User: My target is a DUF4397 domain-containing protein from a Marinimicrobia bacterium.

Target sequence: MRKTIWLLAGLLLFTMGCPSGDSTDEEEIALLQDLQFNYHQGLNNLYFSVQVESSFLSKKLQAVQALYFGFDTTQTADTLALNDAGITGDIISDDDVFSIKVSNDSNYVTYVLEPADTGKVYIKYLAQFGTVIKEQMTSFKMGNQGPRILSVSMPDTMRRPSGDSVVVGTIVVSLTDPDGHEDVQTCYLMFQKPDSTFSSGSPISLYDDGNEDFSMYLWDEVANDGKYSRYIIIDSSNPLGTYTSYFYARDYSGILSEPYITKLVVQ

Starting minibinder sequence: QIEFDLDYKEPLANDDTRFRLIGDEGQIIYVTAFELGGATQYEISAEDPADASLEILMQAREAFVEQVLN

Computed backbone of the complex, before any changes:
């Protein structure tokens, strides 16, 4: 791993120093859109992305970079090369979204973030079209990190009943969001059967609503307390074997947690 | 909504506990509590197959939680 300093800092500074054409540039500035940054605390990595048009003034897009300043724009930035191939953080290749995911440690970045950090992280995105560099400085408030699942309480083994009986177990997911529990929009699981197919009911919602549904869901003791619950119900039609549950949480900004994975043996 | 009341409980040979609930229209639902997989689990069954719908079984389970576990 190595930091790549952009070729000529002085050249970039001269390009940055021409804000006087702003009204004309606003229509052309749409070349850089959907600027994103996330600090994924659970995996301890930093995610950078931007959507960039494939050409400008008949010149093809040649490079996309993020300059990562940490909390202070006067600091020397780390230069990060973004890609759209889906190799190091780009989920969908060739969709004009350029991204990178890097480890949040001093071997990879100069400005290592900690979970308790507040303030704004500053990033400048650059797109090079031939000899022309288009850039946009932006900032991201720390504390909008998305939700993180801390633990899942559930049986590791359930007994399959016979006949028309059911067996009921309880699932409780404990999670946190740096911006508070009310920032969480949904909590759900994907329930994978022993044959590796997902249950027809997936995604299966969990609830943090304080007693809304007595017949199907565990009572949550306090609304917005960061605990999401649901019954798990097994009947005689459920295949025996090992099930895998993938738990997720999503906040109102659309940020999805890392999956929390559990196993259940139905015997 | 069927209102269920606990009728009685009995130990089983395997140390599980079986509870009998009676619904207000004569439903008989059993709840058997057992320990497995690091948690207490409940097997819920109806004496009459006509009462074995998931809705009825879970209504009985909720009454069990309120009257026995709470």
């Amino acid at each position: 791993m190595r930091k790549t300093i952009w070729l000529l800092a002085g050249l970039l500074l001269f390009t940055m120093g021409c804000p006087s054409g702003d009204s004309t540039d606003e229509e052309e500035i749409a070349l850089l859109q959907d600027l994103q940054f996330n600090y994924h605390q659970g995996l301890n990595n930093l995610y950078f992305s931007v959507q960039v048009e494939s050409s400008f003034l008949s010149k093809k897009l040649q490079a996309v970079q993020a300059l990562y300043f940490g909390f202070d724009t006067t600091q020397t930035a780390d230069t990060l090369a973004l890609n759209d191939a889906g190799i190091t953080g780009d989920i969908i290749s060739d969709d004009d979204v350029f991204s990178i995911k890097v480890s949040n440690d001093s071997n990879y970045v100069t400005y290592v973030l900690e979970p308790a950090d507040t303030g704004k992280v500053y990033i400048k995105y650059l797109a090079q079209f031939g000899t022309v560099i288009k850039e946009q400085m932006t900032s991201f408030k720390m504390g909008n990190q998305g939700p993180r699942i801390l633990s899942v309480s559930m049986p590791d083994t359930m007994r399959r009943p016979s006949g028309d009986s059911v067996v009921v177990g309880t699932i409780v997911v404990s999670l946190t969001d740096p911006d508070g529990h009310e920032d969480v929009q949904t909590c759900y699981l994907m329930f994978q059967k022993p044959d590796s197919t997902f249950s027809s009911g997936s995604p299966i919602s969990l609830y943090d609503d304080g007693n809304e549904d007595f017949s199907m869901y565990l009572w949550d003791e306090v609304a917005n307390d960061g605990k999401y619950s649901r019954y798990i119900i097994i009947d005689s039609s459920n295949p025996l074997g090992t099930y895998t549950s993938y738990f997720y949480a999503r906040d109102y900004s659309g940020i999805l947690s890392e999956p929390y994975i559990t196993k259940l043996v139905v015997q | 909504q069927i209102e269920f009341d606990l009728d009685y409980k009995e130990p089983l040979a395997n140390d599980d506990t079986r509870f009998r609930l009676i619904g207000d229209e004569g439903q008989i639902i059993y709840v058997t509590a057992f320990e497995l997989g690091g948690a207490t689990q409940y097997e819920i069954s109806a004496e009459d197959p006509a009462d074995a719908s998931l809705e009825i079984l879970m209504q009985a389970r909720e009454a069990f939680v309120e009257q026995v576990l709470n």

What is the site like?

Model: It combines strands and loops. The binder's strand 4 pairs with the backbone of target Val166 and Val168, strand 3 covers Thr157 to Arg159, and helix 1 reaches Tyr231 and Ile233. Residues numbered up to 70 here are the binder's, and higher numbers are the target's. All structures and outcomes are computed predictions, not measurements.

User: What happens in a trial of aspartate 16 to tyrosine and phenylalanine 34 to glutamine?

Model: It ranks lower than the start. Both new side chains hydrogen-bond to target Arg159, but Phe34's packing against Arg159 and Val167 disappears, as does the backbone bond from binder Tyr42 to Val168. The polar contacts seem a poor exchange.

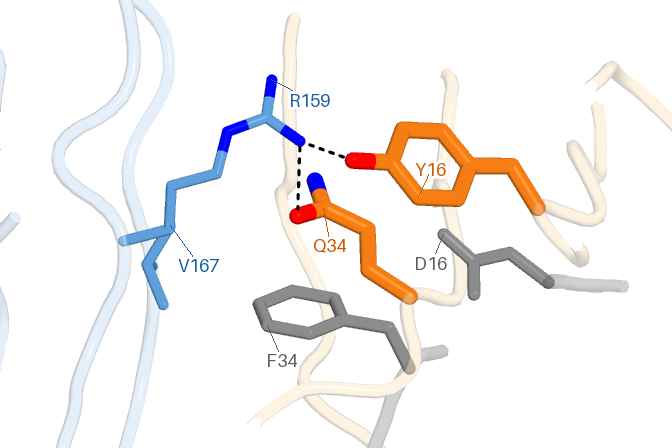
Aspartate 16 to tyrosine and phenylalanine 34 to glutamine, with old side chains gray, new ones orange, and target Arg159 and Val167 blue. The close-ups each come from a single predicted structure, whose polar contacts are dashed; some don't hold up in repeat predictions, and the text doesn't count them.

User: And leucine 54 to arginine, methionine 58 to phenylalanine and arginine 61 to glutamate?

Model: That ranks far lower, with no reliable placement of the binder. The original helix residues cover target Val168, Tyr231 and Ile233. New charges or a rigid ring may suit this largely nonpolar patch badly, but their effects cannot be separated.

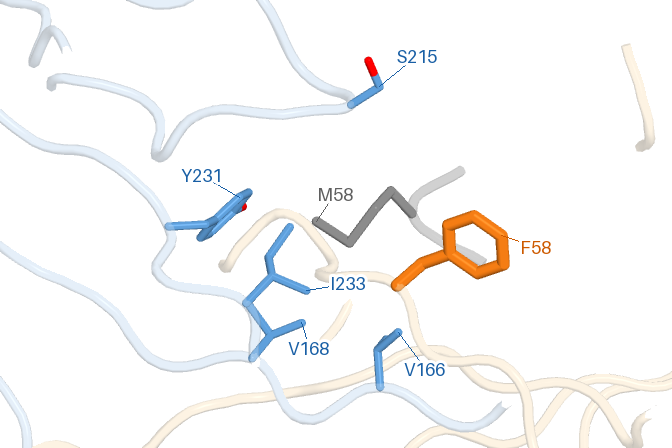
Methionine 58 to phenylalanine, overlaid on the earlier pose near target Val168, Tyr231 and Ile233.

User: What about tyrosine 42 to valine with leucine 54 to isoleucine?

Model: The pair is predicted to be neutral, so the start remains the current lead. Val42 keeps the backbone bond to target Val168, which needs no aromatic ring. Ile54 retains Ile233 and adds Tyr217, while binder Ile44 and Ala52 lose packing.

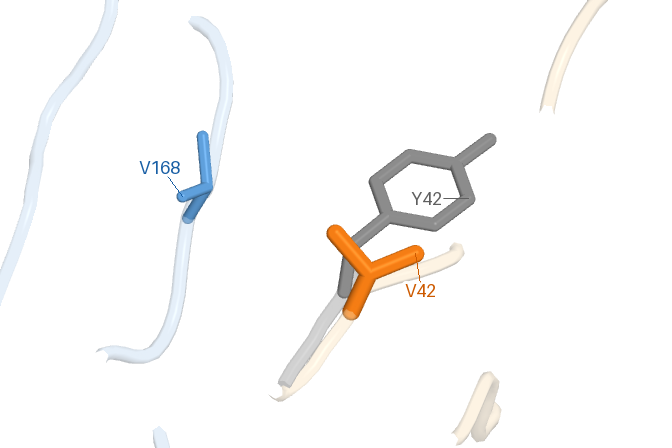
Tyrosine 42 to valine beside target Val168.

User: How do glutamine 41 to methionine and isoleucine 44 to tryptophan fare?

Model: They are predicted to be strongly deleterious, and the binder's position becomes uncertain. Methionine cannot reproduce Gln41's hydrogen bond to the target Thr157 backbone, and tryptophan may be too bulky where Ile44 meets Val166.

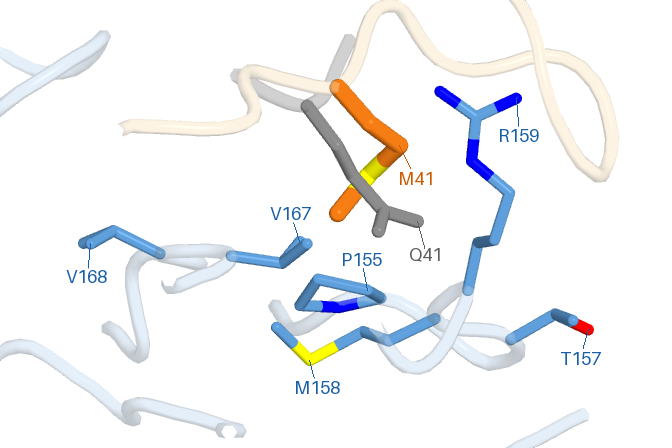
Glutamine 41 to methionine near target Thr157 and Met158.

User: What of phenylalanine 34 to tryptophan, glycine 37 to phenylalanine and tyrosine 42 to leucine?

Model: This trial ranks far lower. Trp34 still lies against target Arg159 and Val167, Leu42 keeps the backbone bond, and Phe37 only grazes Thr157. Binder Leu36 loses Met158, but the contacts hardly explain so large a drop. The loop may need glycine's flexibility.

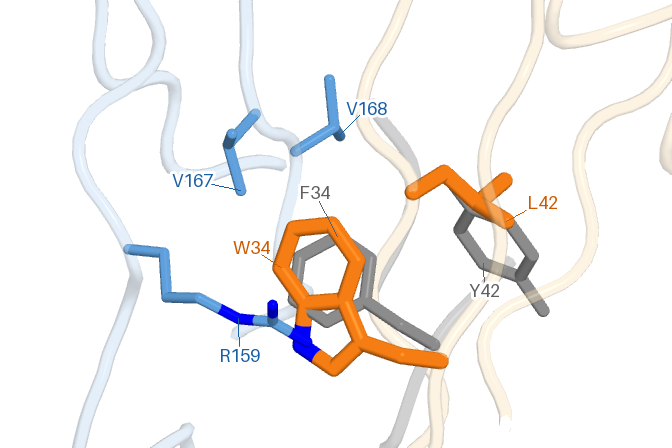
Phenylalanine 34 to tryptophan and tyrosine 42 to leucine, with target Arg159, Val167 and Val168.

User: And leucine 36 to aspartate, glycine 37 to lysine and tyrosine 42 to phenylalanine?

Model: Together they rank lower. Asp36 trades leucine's packing across target Thr157, Met158 and Arg159 for a hydrogen bond to Thr157. Lys37 merely brushes Asp156, and Phe42 preserves the strand pairing. Binder Phe34, Glu43 and Arg61 also shed contacts, so thinner packing is a plausible cause.

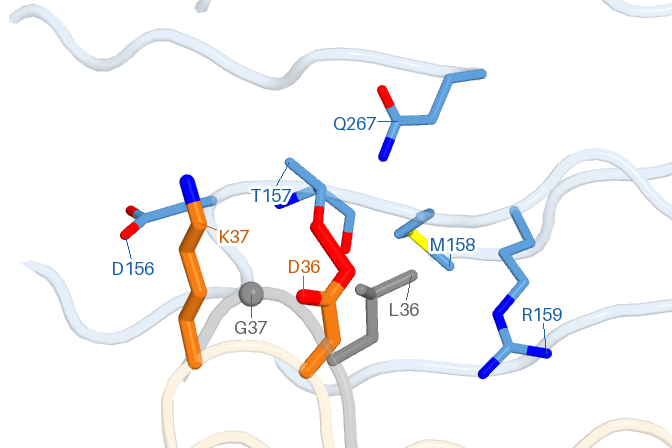
Leucine 36 to aspartate and glycine 37 to lysine, along target Asp156 to Arg159.

User: What about isoleucine 44 to valine, leucine 57 to lysine and glutamate 62 to arginine?

Model: This ranks higher and becomes the current lead, carrying all three substitutions forward. Val44 keeps the backbone bond to target Val166, with less packing. Lys57 exchanges leucine's contact with Val166 for a hydrogen bond to the Asp164 backbone. Arg62 skims Glu212 and Phe214, where glutamate has no steady contact, and binder Met58 gains Met216. Positive charge near acidic target residues may help, though no substitution is isolated.

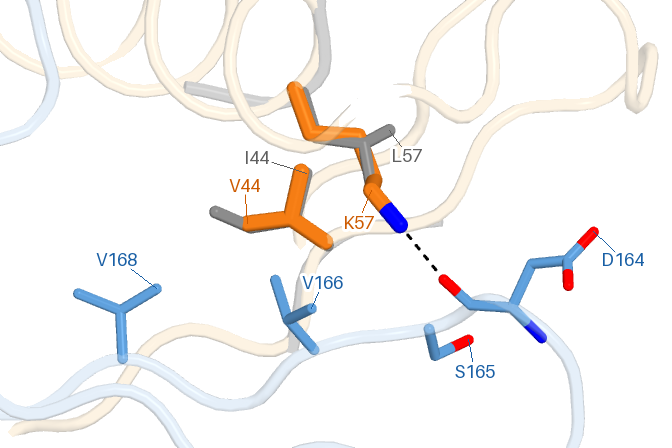
Isoleucine 44 to valine and leucine 57 to lysine, near target Asp164 and Val166.

User: How about alanine 39 to arginine, glutamate 43 to glutamine and arginine 61 to lysine?

Model: They rank about level with the current lead and are not kept. Arg39 and Gln43 add hydrogen bonds to target Ser153 and Arg159 respectively, and Lys61 retains the bond to Tyr231. Losses elsewhere may offset these, including a backbone bond that the current lead makes from Gly37 to Asp156.

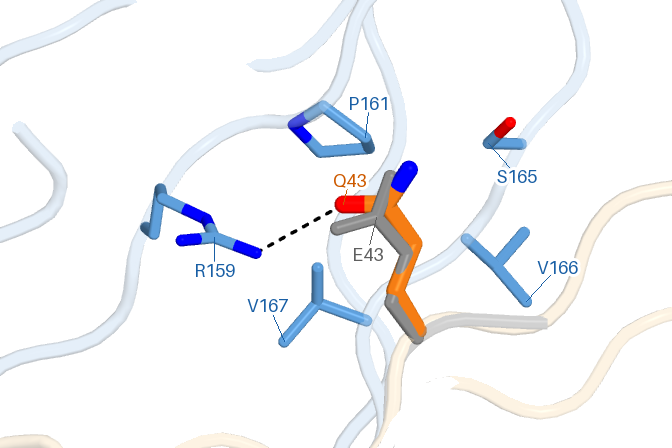
Glutamate 43 to glutamine among target Arg159, Pro161, Ser165 and Val167.

User: And leucine 36 to isoleucine, glutamate 43 to isoleucine and glutamate 55 to aspartate?

Model: The set is predicted to be strongly deleterious. Ile36 loses target Met158, Ile43 no longer rests firmly on Val167, and position 55 makes no lasting contact either way. Nearby contacts with Pro155 and Asp156 also go, suggesting that side-chain shape matters here alongside hydrophobicity.

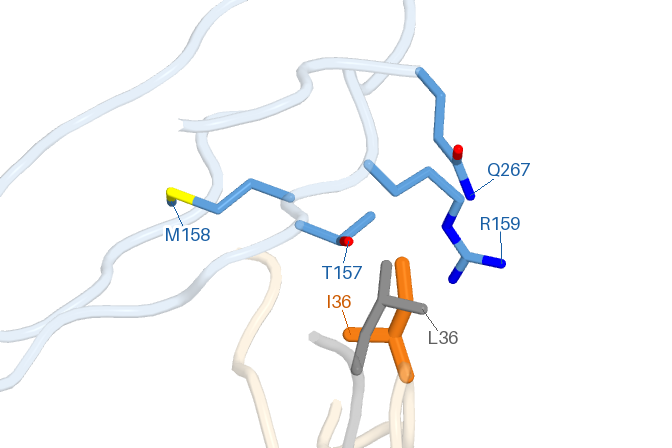
Leucine 36 to isoleucine beside target Thr157, Met158 and Arg159.

User: What do leucine 36 to alanine and glutamine 59 to aspartate do?

Model: The design ranks lower. Alanine gives up leucine's packing along target Thr157 to Arg159, while neither residue at 59 steadily touches the target. Shortening residue 36 is therefore the likelier cause.

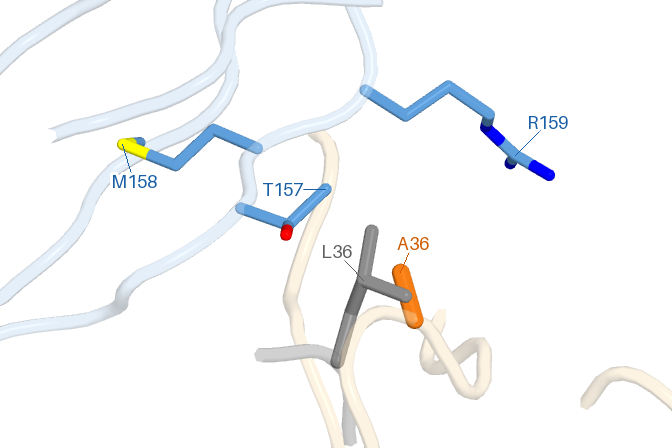
Leucine 36 to alanine, with target Thr157, Met158 and Arg159.

User: What about phenylalanine 34 to isoleucine, glutamate 43 to lysine and glutamine 59 to asparagine?

Model: That combination ranks far lower and yields no dependable complex. In the current lead, Phe34 and Glu43 both touch target Val167, with Phe34 also against Arg159. Removing the ring while placing a positive charge near that arginine could disrupt the patch.

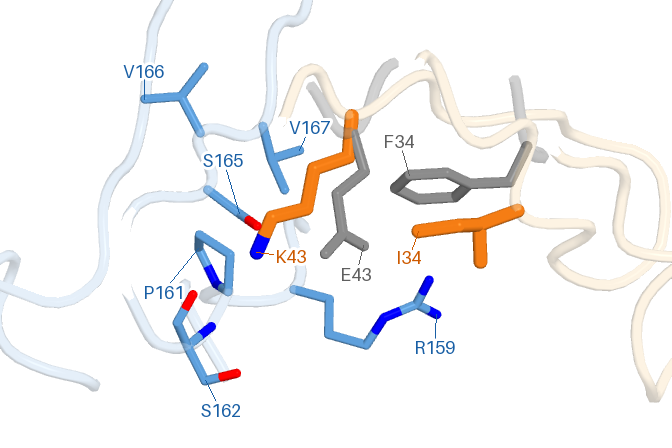
Phenylalanine 34 to isoleucine and glutamate 43 to lysine, overlaid on the earlier pose near target Arg159 and Val167.

User: And glutamine 41 to arginine, valine 44 to glutamate and leucine 54 to alanine?

Model: These are predicted to be strongly deleterious, leaving the binding arrangement unresolved. Gln41 ordinarily bonds to the target Thr157 backbone, Val44 pairs with Val166, and Leu54 covers Val166, Met216 and Ile233. Burying a charge beside Val166 while stripping away nonpolar cover is probably costly.

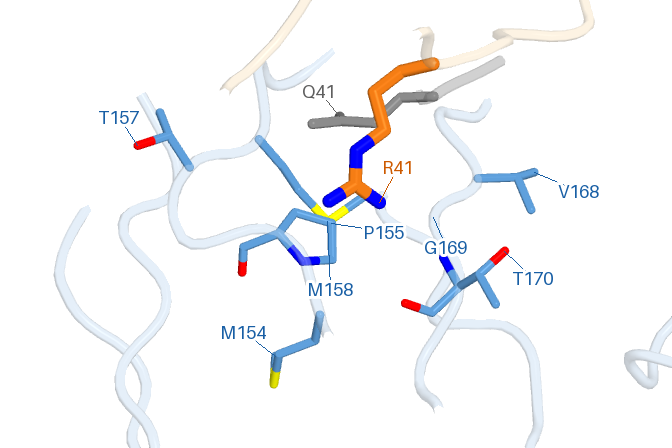
Glutamine 41 to arginine, overlaid on the earlier pose near target Pro155, Thr157 and Met158.

User: How do alanine 39 to glutamine and arginine 61 to phenylalanine fare?

Model: The pair is predicted to be beneficial, and both join the current lead. Gln39 keeps alanine's contact with target Pro155 and reaches Thr170, touching it and hydrogen-bonding to its backbone. Phe61 gives up arginine's hydrogen bond to Tyr231 but lies against both Tyr231 and Val168. The longer polar reach, the ring on a nonpolar surface, or both could account for the gain.

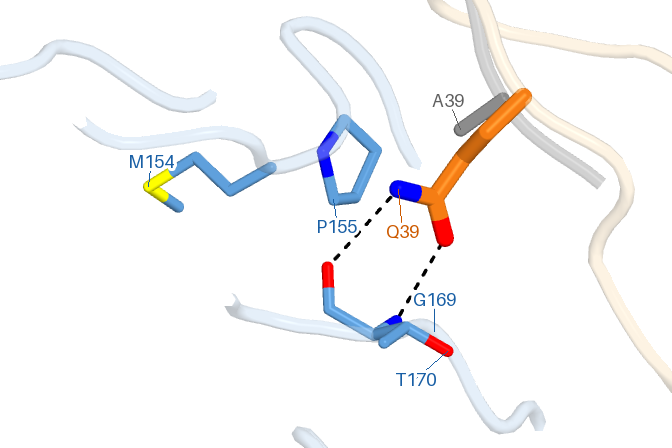
Alanine 39 to glutamine near target Pro155 and Thr170.

User: What of lysine 57 to tyrosine with arginine 62 to isoleucine?

Model: The change is predicted to be neutral, so the current lead stands. Tyr57 keeps the bond to the target Asp164 backbone and packs more broadly, from Asp164 to Val166. Ile62 loses the bond Arg62 now makes to the Ser215 backbone, and the effects may cancel.

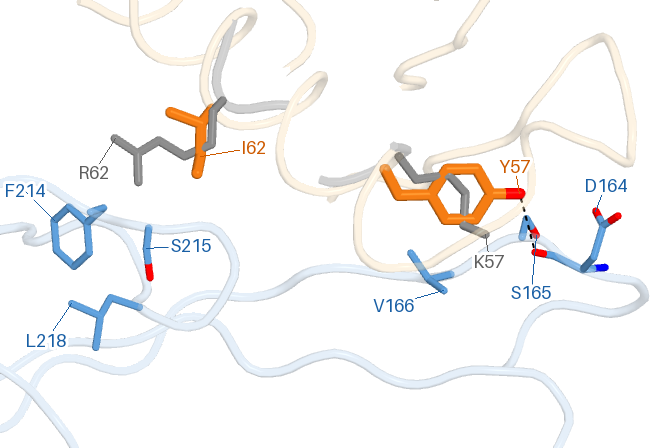
Lysine 57 to tyrosine and arginine 62 to isoleucine, with target Asp164, Val166 and Ser215.

User: And glutamine 41 to methionine, glutamate 43 to aspartate and alanine 52 to glutamine?

Model: This variant ranks lower. Met41 adds packing but loses the bond to the target Thr157 backbone. The shorter Asp43 still bonds to Ser165 but forfeits its packing, and Gln52 touches Asp164 as alanine does. Binder Gly37 and Gln39 lose their bonds to Asp156 and Thr170, suggesting that this backbone network is hard to replace.

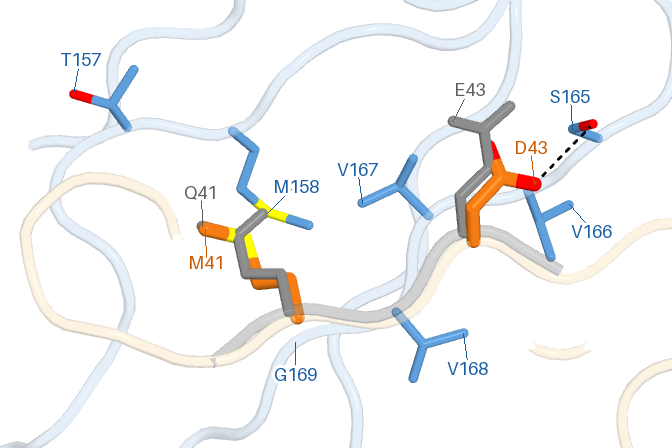
Glutamine 41 to methionine and glutamate 43 to aspartate, near target Thr157, Ser165 and Val167.

User: What about glutamine 39 to asparagine and methionine 58 to isoleucine?

Model: They are predicted to be deleterious. Asn39 bonds to the target Met154 backbone instead of engaging Pro155 and Thr170. Ile58 keeps Met216 but loses Val168 and Ile233. Both replacements have less reach, which may explain the drop.

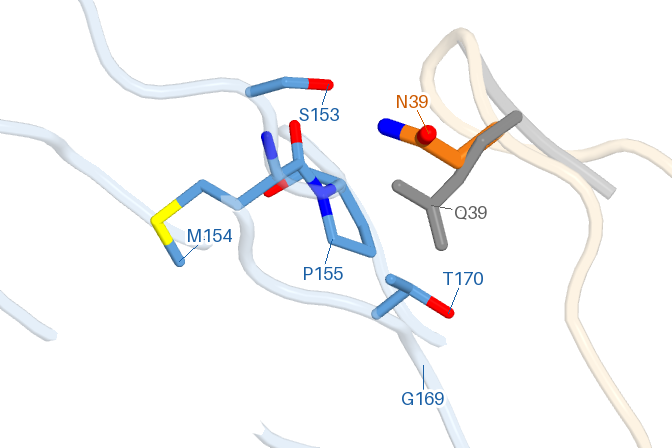
Glutamine 39 to asparagine among target Met154, Pro155 and Thr170.

User: How about leucine 36 to tyrosine, glycine 37 to asparagine and arginine 62 to alanine?

Model: The trial ranks lower. Tyr36 keeps leucine's contacts and bonds to target Gln267, while Asn37 bonds to Thr157 and Gln267. However, the loop's backbone bond to Asp156 goes, Ala62 loses Ser215, and binder Gln39 loses Pro155 and its bond to Thr170. The new bonds apparently do not compensate.

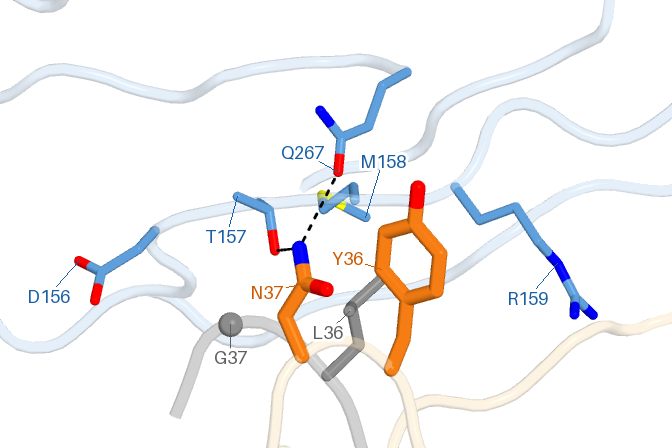
Leucine 36 to tyrosine and glycine 37 to asparagine, with target Asp156, Thr157 and Gln267.

User: Which design is best overall?

Model: It combines alanine 39 to glutamine, isoleucine 44 to valine, leucine 57 to lysine, arginine 61 to phenylalanine and glutamate 62 to arginine. It ranks far higher than the start, with a confidently predicted interface.

Final sequence: QIEFDLDYKEPLANDDTRFRLIGDEGQIIYVTAFELGGQTQYEVSAEDPADASLEIKMQAFRAFVEQVLN

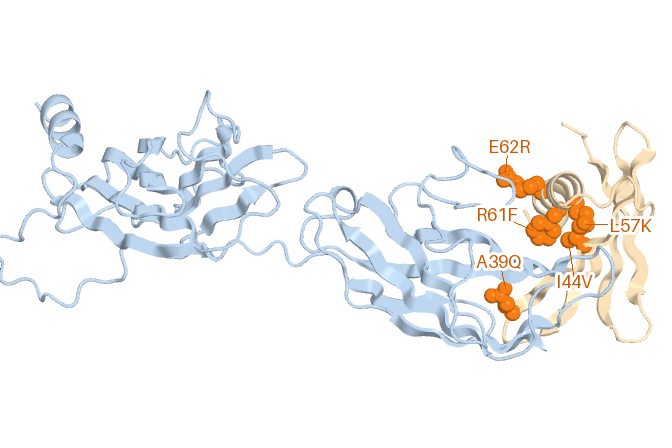
The whole final complex, with the target pale blue, the binder pale orange and side chains that differ from the start as orange spheres.

User: What does this target want from a binder?

Model: The predictions favor strand pairing through binder positions 42 and 44, flanked by nonpolar packing: Phe34 and Leu36 around target Met158, Arg159 and Val167, and Leu54, Met58 and Phe61 across Val166, Val168, Tyr231 and Ile233. They also favor hydrogen bonds to the target backbone from Gly37, the glutamines at 39 and 41, and the long side chains of Lys57 and Arg62. Position 42 tolerates valine, and 43 accepts glutamate or glutamine.

Because the substitutions come in groups, individual preferences are inferences. Still, the predictions argue against replacing Phe34, Leu36, Gly37, Gln41 or Met58, putting bulk or charge at 44, or trading the helix's nonpolar packing at 54 for a charged or tiny side chain.